# Side-chain changes in a minibinder against 2-dehydropantoate 2-reductase

The binder covered two adjoining patches on 2-dehydropantoate 2-reductase from Euryarchaeota. One was a valine-glycine-proline loop bordered by charged side chains, and the other was a largely nonpolar surface between helices, with a lysine at its edge. Nothing was measured in the lab: every structure and outcome here was computed.

Target sequence: MNITVLGSGAMGSLFGGLLTADGHDLTLVDVWKEHIETMKERGLVISTPEGTERNIEVEATADPSSIGNADLVIVFVKSYQTKEALQDTSGFFDENVDVLTLQNGLGNPETISEYVPEKNIIAGVTAHGSTLKNPGHIIHAGVGPTKIGRYFTENDEKVSQLSKILTSAGFETEVTERIREEIWEKLLVNVGINPPTALARVRNGLLVETEAGEELIETIVNEALQVAVEEGVNVREDIVNHVKNVASSTSANKSSMLQDIEAGKKTEIEYLTGSIVRRAEKHDIEVPINRTLKHLVELSERTQNGT

Starting binder, 65 residues: GKTKEELAEAFEEVARNFSEMTLAEASAAFMELMQGAKELPDEEDREEMRSEIIDFGYFGMDFLQ

Predicted starting complex, target first:
């Protein structure tokens, strides 16, 4: 299979590297010249957290023209880079090229659909983790499941074939008939857990060990759910309990948003809760709890007292 | 390989300890559970266990370090 990966950061390099190692003709595309040149000269190094290394000879370039010969394009640019990346490449797209987005958050398939026929768009979510160590070197930090499905149309045999290709490369993958719902459900988990834990500076478990935490989850998620309902997304009926169960099963962990705040980094609040607030405004839905949390996290970002 | 009951018990043990695992430990556990599911003799059991393990990993691993 001929594959192009748009965006060759940590995750794009992981997918591109392992798919190349599994025998596919793949090109990694990025504007980050040092990373591209390192991979062209010395290959891509993928290591485990324990330090075991694998060097993979990859094709890498800043020139996206390989899209014209691709059977599959995988989009791994940051969500805010998607429009520019596709504007620069839209002249290369064959009408039959499938496009897989594994980008986080809402709206990525819709943005892609401005440049790619809706029938060609596959969306997915992945629990694989990758960390960029140096140009040309990533750490495969986590191994977990991936789910994919057609975003705008019914699943077909090409999605099933893609699932097998990803699984063969080491990305255990399941086809879902509910990819739109699963993306929303993942968002709602993060929206219910990340802002309150970051603001209160607590591990996830406290949200289900206290009445205040449980009421926060209920209020936040039920308010945000109004937006999903208005957009015609059939979120699971037990979503509030599901978010509580995730908080419980991860009880000893800090959310990524809490970790960002503690490190003095900008958080993902704009792409999580901010997405809910913007969509609520579009639909004339009031989400004062989520809007308040968004603003409090933004204020916390500005108080960056390094510790 | 494991029986379905033995694999289910292994899965419950992973779930019970999950919040105390590093990302690397959870990754290793996920791979072992998936391998165990592939080795089950009955096709329906393989697909059922695979789906359950995938579902658990999908929602939980985002919070591990």
């Amino acid at each position: 299979m001929n594959i192009t990966v748009l965006g060759s950061g940590a995750m794009g390099s992981l997918f591109g590297g392992l798919l190349t190692a599994d025998g596919h003709d793949l090109t990694l595309v990025d504007v980050w010249k040092e990373h591209i040149e390192t991979m062209k000269e010395r290959g891509l190094v993928i290591s485990t957290p324990e330090g075991t290394e694998r060097n993979i000879e990859v094709e890498a370039t800043a020139d996206p023209s390989s899209i014209g010969n691709a059977d599959l394009v995988i989009v791994f640019v940051k969500s805010y880079q998607t429009k520019e990346a596709l504007q620069d490449t839209s002249g290369f797209f064959d009408e039959n090229v499938d496009v897989l987005t594994l980008q986080n958050g809402l709206g990525n398939p819709e943005t892609i659909s401005e440049y790619v026929p809706e029938k060609n768009i596959i969306a997915g979510v992945t629990a694989h983790g990758s960390t960029l160590k140096n140009p040309g070197h990533i750490i495969h930090a986590g191994v977990g499941p991936t789910k994919i499905g057609r975003y705008f149309t019914e699943n077909d045999e090409k999605v099933s074939q893609l699932s097998k290709i990803l699984t063969s490369a080491g990305f255990e993958t399941e086809v879902t008939e509910r990819i739109r719902e699963e993306i929303w459900e993942k968002l709602l988990v993060n929206v219910g857990i990340n802002p309150p834990t970051a603001l209160a500076r607590v591990r996830n478990g406290l949200l289900v060990e206290t009445e205040a935490g449980e009421e926060l989850i209920e209020t936040i998620v039920n308010e945000a759910l109004q937006v999903a309902v208005e957009e015609g997304v059939n979120v699971r009926e037990d979503i509030v309990n599901h978010v509580k169960n995730v908080a419980s099963s991860t009880s000893a962990n800090k959310s990524s948003m809490l970790q960002d705040i503690e490190a003095g980094k900008k958080t993902e609040i704009e792409y999580l809760t901010g997405s809910i607030v913007r969509r609520a405004e579009k639909h004339d839905i009031e989400v004062p709890i989520n809007r308040t949390l968004k603003h409090l996290v933004e204020l916390s970002e500005r108080t960056q007292n390094g510790t | 390989g494991k029986t379905k009951e033995e694999l289910a018990e292994a899965f419950e043990e992973v779930a019970r300890n999950f919040s105390e695992m590093t990302l690397a430990e959870a990754s290793a556990a996920f791979m072992e559970l998936m391998q165990g599911a592939k080795e089950l003799p009955d096709e329906e059991d393989r697909e059922e266990m695979r789906s359950e393990i995938i579902d658990f990993g999908y929602f939980g691993m985002d919070f591990l370090q």

## Candidate 1: F30D

For this binder, F30D was predicted to hinder binding severely. Phe30, in the binder's second helix, had rested against the target's Val143, Gly144, Pro145 and Glu172. With aspartate there, the binder could not be placed reliably. Losing the ring and bringing a negative charge toward Glu172 probably both hurt, and the change was dropped.

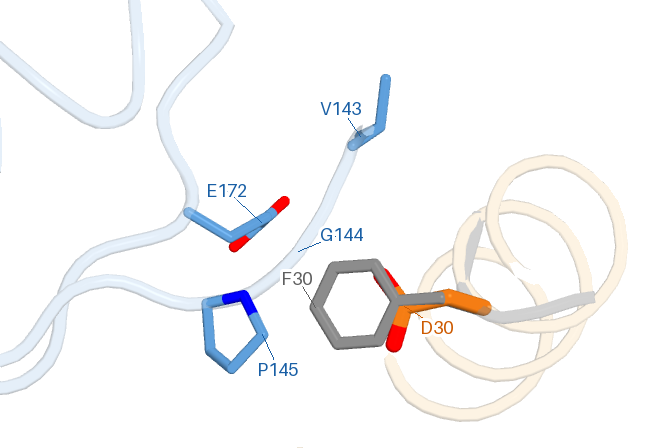
F30D overlaid on the earlier pose, with the old side chain gray, the new one orange, and target Val143, Gly144, Pro145 and Glu172 blue. The close-ups each come from a single predicted structure, whose polar contacts are dashed; only those that persist from model to model count as bonds in the text.

## Candidate 2: Y58F

With Y58F applied, predicted binding was greatly enhanced. Tyr58, in the binder's third helix, had sat against target Val125, Lys147 and Lys186. Phenylalanine kept those neighbors and also reached Pro145. Lysine side chains are hydrocarbon up to their charged tips, so this site plausibly suited a plain ring better than one with a hydroxyl to bury. This became the best design so far.

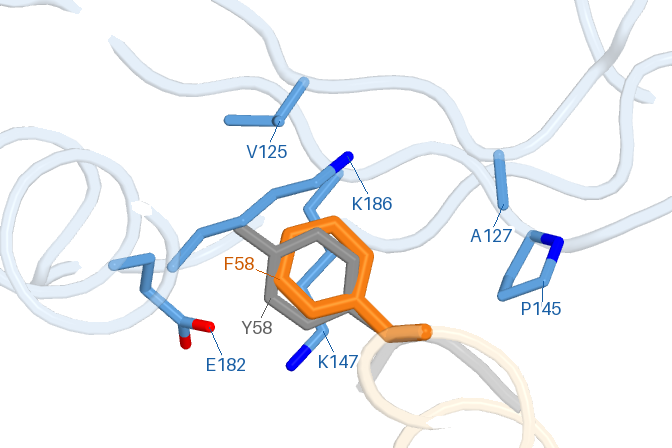
Y58F among target Val125, Pro145, Lys147 and Lys186.

## Candidate 3: G60L

The G60L variant was expected to bind more avidly than the best design so far. Gly60, in the binder's third helix, had only grazed target Thr250, whereas leucine lay against Val246, Ser249 and Thr250. It probably covered surface that glycine left open, and it may also have steadied the helix. Nearby, binder Ile54 picked up target Lys147 and binder Phe58 met target Glu182, although binder Asp55 also came near that like charge. G60L was carried forward.

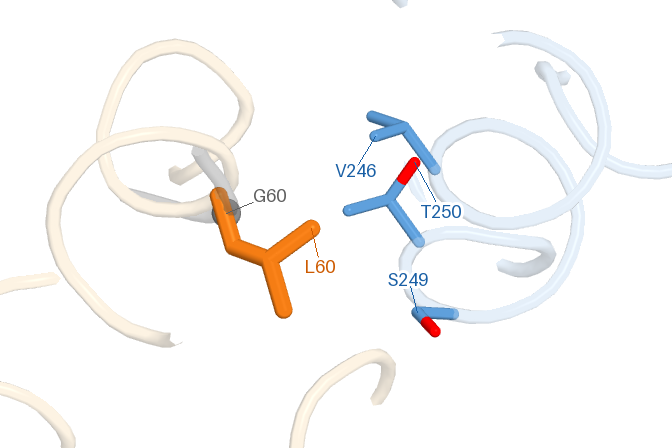
G60L beside target Val246, Ser249 and Thr250.

## Candidate 4: F30I

On this prediction, F30I made binding much weaker. Isoleucine held no consistent contact with the target, where the ring had spanned Val143 through Pro145 and Glu172. Being nonpolar was evidently not enough, perhaps because a shorter, branched side chain could not lie across the loop. The binder kept Phe30.

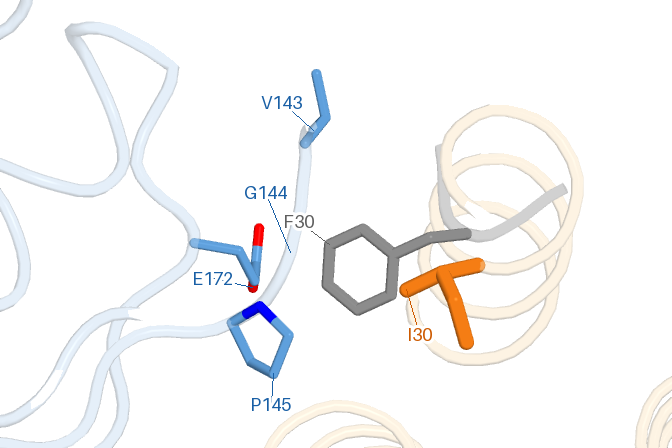
F30I with target Val143, Gly144, Pro145 and Glu172.

## Candidate 5: M31R

Following M31R, the target was predicted to be bound about as well as by the best design so far. At this position in the binder's second helix, methionine and arginine both leaned on target Val143. Arginine's hydrocarbon stem presumably stood in for methionine, while its charge found no partner. Met31 stayed.

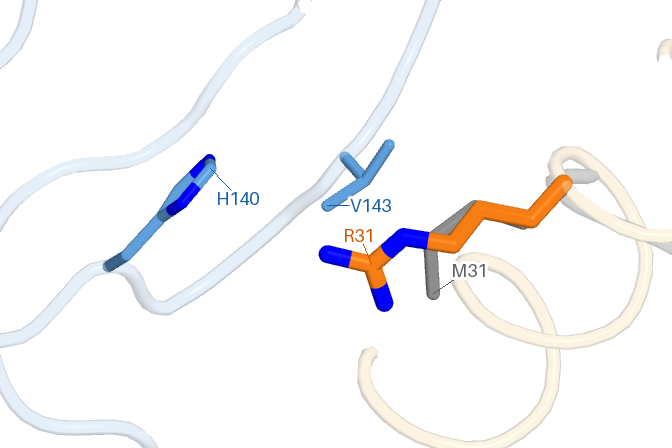
M31R near target His140 and Val143.

## Candidate 6: G57F

The next change was G57F, and the computed outcome was an improvement. Gly57, in the binder's third helix, had scarcely reached target Pro145. The new ring settled against that proline, and binder Phe58 regained contact with it, while the Ile54 and Phe58 contacts acquired with G60L disappeared. Aromatic rings pair well with proline, which may explain the gain. G57F joined Y58F and G60L.

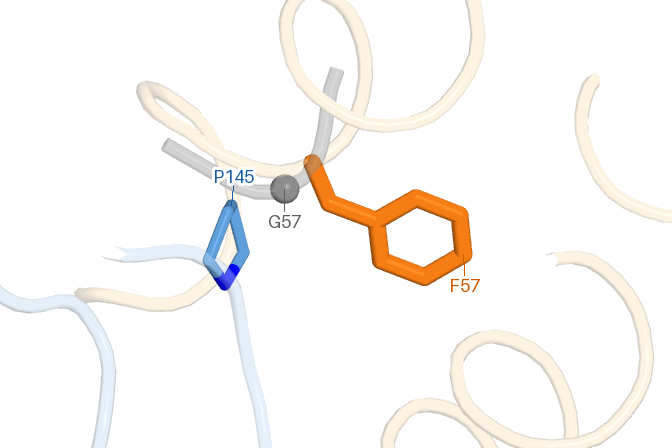
G57F next to target Pro145.

## Candidate 7: F30T

In this binder, F30T was predicted to hinder binding. Threonine only brushed target Val143 and Gly144, giving up Pro145 and Glu172, and binder Phe58 also lost Pro145. A salt bridge formed between binder Lys38 and target Glu172, but it apparently could not make up for the uncovered loop. The change was discarded.

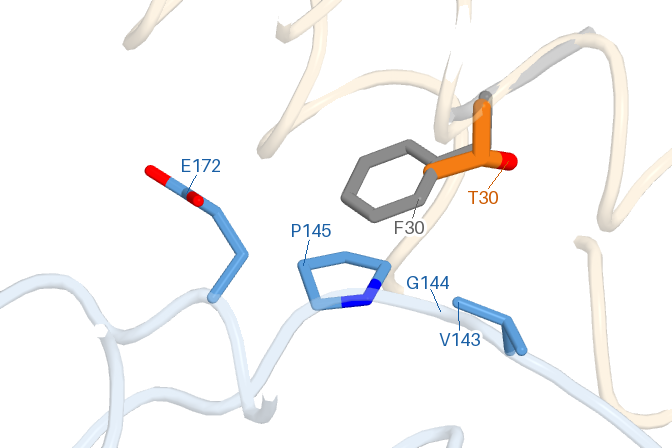
F30T with target Val143, Gly144, Pro145 and Glu172.

## Candidate 8: F63W

With F63W applied, modelled binding was maintained. Phe63, in the loop after the binder's third helix, had nestled among target Val189, Ile193, Val246, Thr250 and Ser255. Tryptophan exchanged Val189 for the polar Asn190 and Asn194, and binder Leu60 lost target Thr250. The larger ring seemed to redistribute contacts without a net benefit, so Phe63 remained.

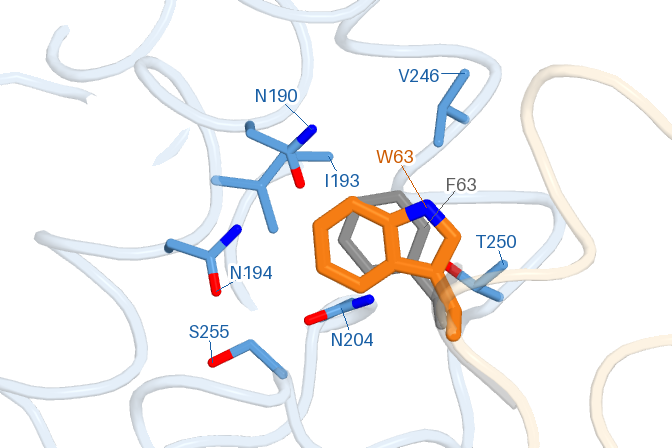
F63W among target Asn190, Ile193, Asn194, Val246, Thr250 and Ser255.

## Candidate 9: D62E

The D62E variant was expected to bind about as well as the best design so far. Asp62, in the same binder loop, had formed a salt bridge with target Lys186. Glutamate preserved it and added a hydrogen bond to target Asn190. The shared charge may have been what mattered, with the extra bond offset by a more flexible side chain. Asp62 was retained.

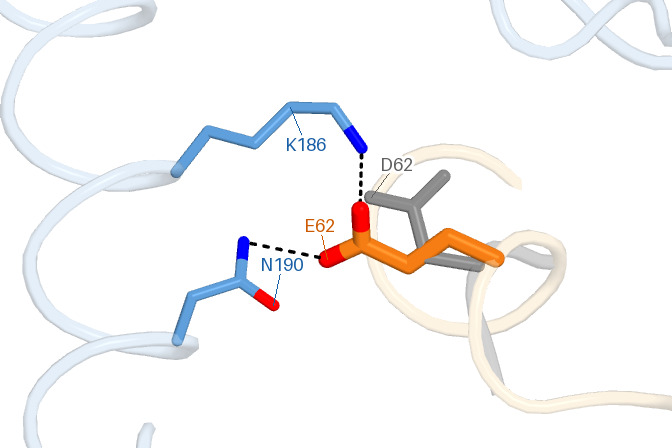
D62E beside target Lys186 and Asn190.

## Candidate 10: F59E

As predicted, binding with F59E was essentially no different. Phe59, in the binder's third helix, had touched target Glu185, Lys186, Val189 and His242. Glutamate kept only His242, adding a hydrogen bond to it, and sat near the like-charged Glu182. Elsewhere, binder Ser27 gained target Gly142 and binder Phe63 lost target Ser255. In these fairly polar surroundings, the hydrogen bond may have balanced the lost packing. The change was not kept.

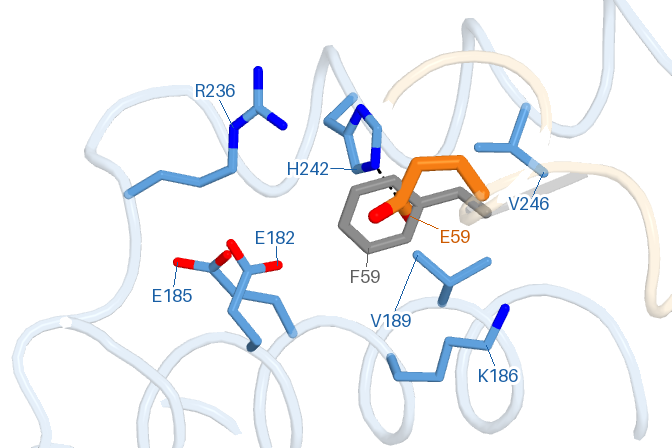
F59E among target Glu182, Glu185, Lys186, Val189 and His242.

## Candidate 11: I54M

After I54M, the target was predicted to be held about as well as before. Ile54, in the binder's third helix, had contacted target Pro145 and Glu174, and methionine extended this to Glu172 and Thr173. Binder Ser51 lost its hydrogen bond to target Glu174, while binder Asp62 gained one to target Asn190. These shifts appeared to cancel, and Ile54 stayed.

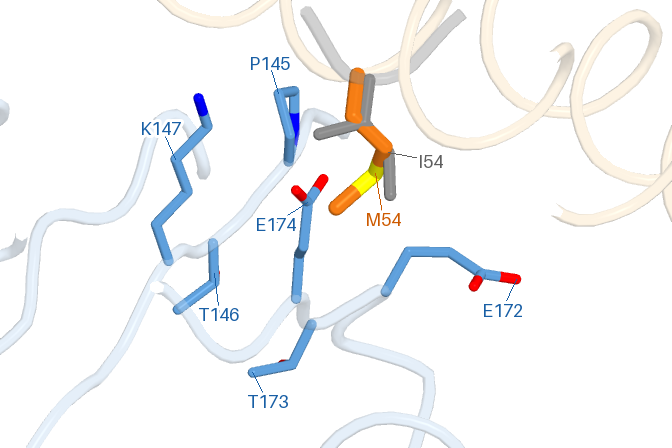
I54M with target Pro145, Glu172, Thr173 and Glu174.

## Candidate 12: I54Y

The same position then received I54Y, and the computed outcome was a decline. Tyrosine kept isoleucine's partners, added target Lys147 and Glu172, and hydrogen-bonded to the backbone of Thr146, Glu172, Thr173 and Glu174. Binder Lys38 also paired with target Glu172, and binder Asp55 no longer sat close to target Glu174.

However, binder Arg50 and Ser51 lost their hydrogen bonds to target Thr173 and Glu174, respectively. The rigid ring may have displaced its neighbors more than flexible methionine did, though the contacts alone did not explain the decline. The change was dropped.

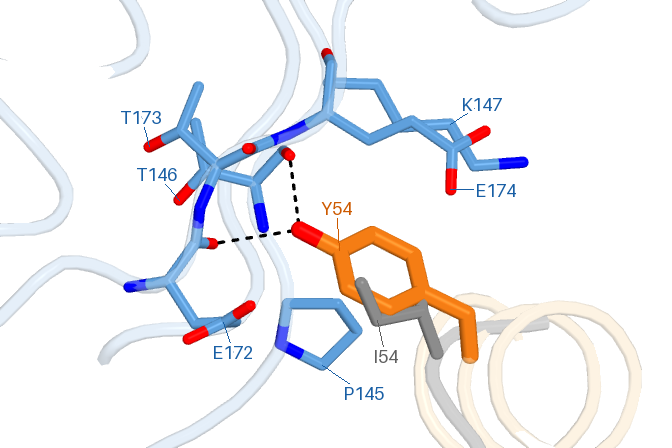
I54Y with target Pro145, Thr146, Lys147, Glu172, Thr173 and Glu174.

## Candidate 13: F30M

For this binder, F30M was predicted to impair binding. Methionine retained target Gly144, Pro145 and Glu172 but lost Val143. Taken with aspartate, isoleucine and threonine, this suggested that the loop favored a broad, flat ring, which can lie close to the backbone at a glycine. The binder again kept Phe30.

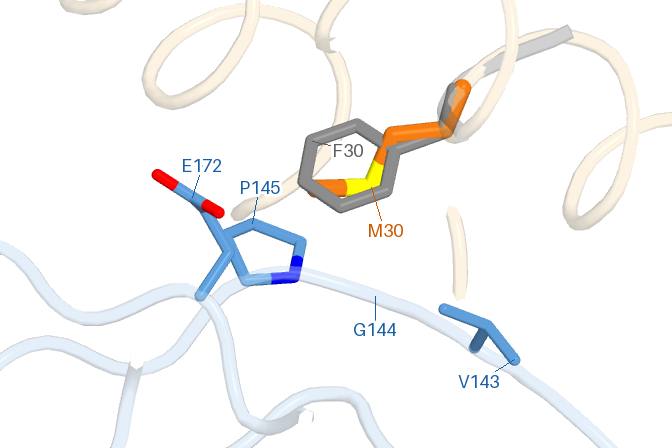
F30M with target Val143, Gly144, Pro145 and Glu172.

## Candidate 14: F63L

With F63L in place, predicted binding held about steady. Leucine kept target Ile193, Val246 and Thr250 but let go of Val189 and Ser255, while binder Asp62 added packing against target Lys186. Phenylalanine, tryptophan and leucine all covered Ile193, Val246 and Thr250, which may be why they fared alike. The change was not adopted.

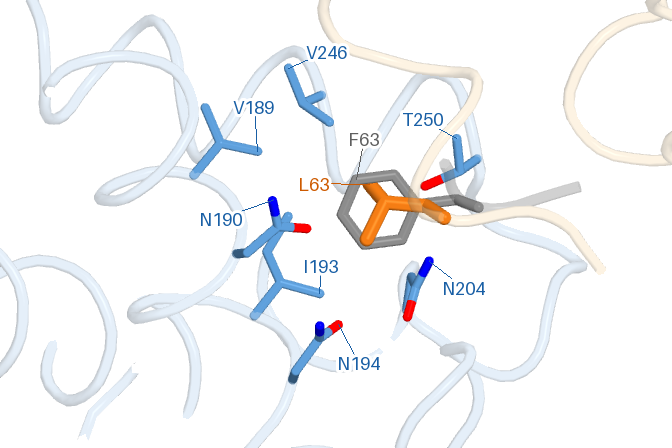
F63L among target Val189, Ile193, Val246 and Thr250.

## The resulting design: G57F/Y58F/G60L

The best design overall carried G57F/Y58F/G60L, all in the third helix, and was predicted to bind far better than the start, with a confidently modelled interface.

Final sequence: GKTKEELAEAFEEVARNFSEMTLAEASAAFMELMQGAKELPDEEDREEMRSEIIDFFFFLMDFLQ

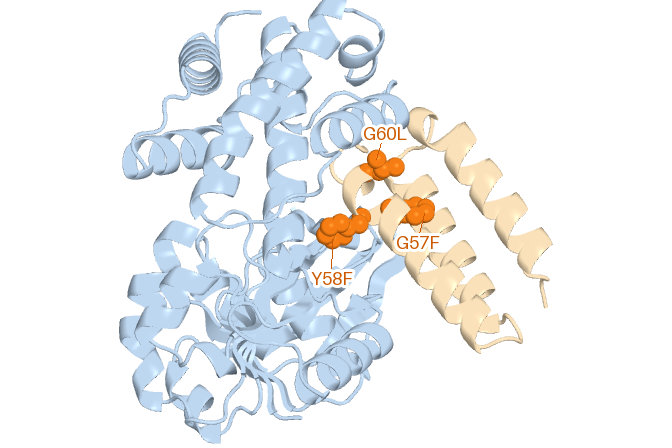
The whole final complex, with the target pale blue, the binder pale orange and the G57F/Y58F/G60L side chains as orange spheres.

## What this target wanted from a binder

The predictions favored aromatic rings around the target's Val143 to Pro145 loop: binder Phe30 across it, Phe57 on the proline, and Phe58 reaching toward target Val125 and the lysines. On the helical patch, they favored leucine over glycine at binder position 60 and accepted each sizable nonpolar side chain tried at 63.

Polar contacts framed this core, with binder Arg50, Asp55 and Asp62 paired to target Glu172, Lys147 and Lys186, respectively. Of those binder positions only 62 was varied, and either acid served. The binder also tolerated arginine at 31, methionine at 54 and glutamate at 59, without gain.

The predictions argued against replacing binder Phe30, leaving glycine at 57 or 60, or using tyrosine at 54 or 58. Extra hydrogen bonds were no guarantee of improvement, and the predicted gains came from making the third helix's contact face fuller and less polar.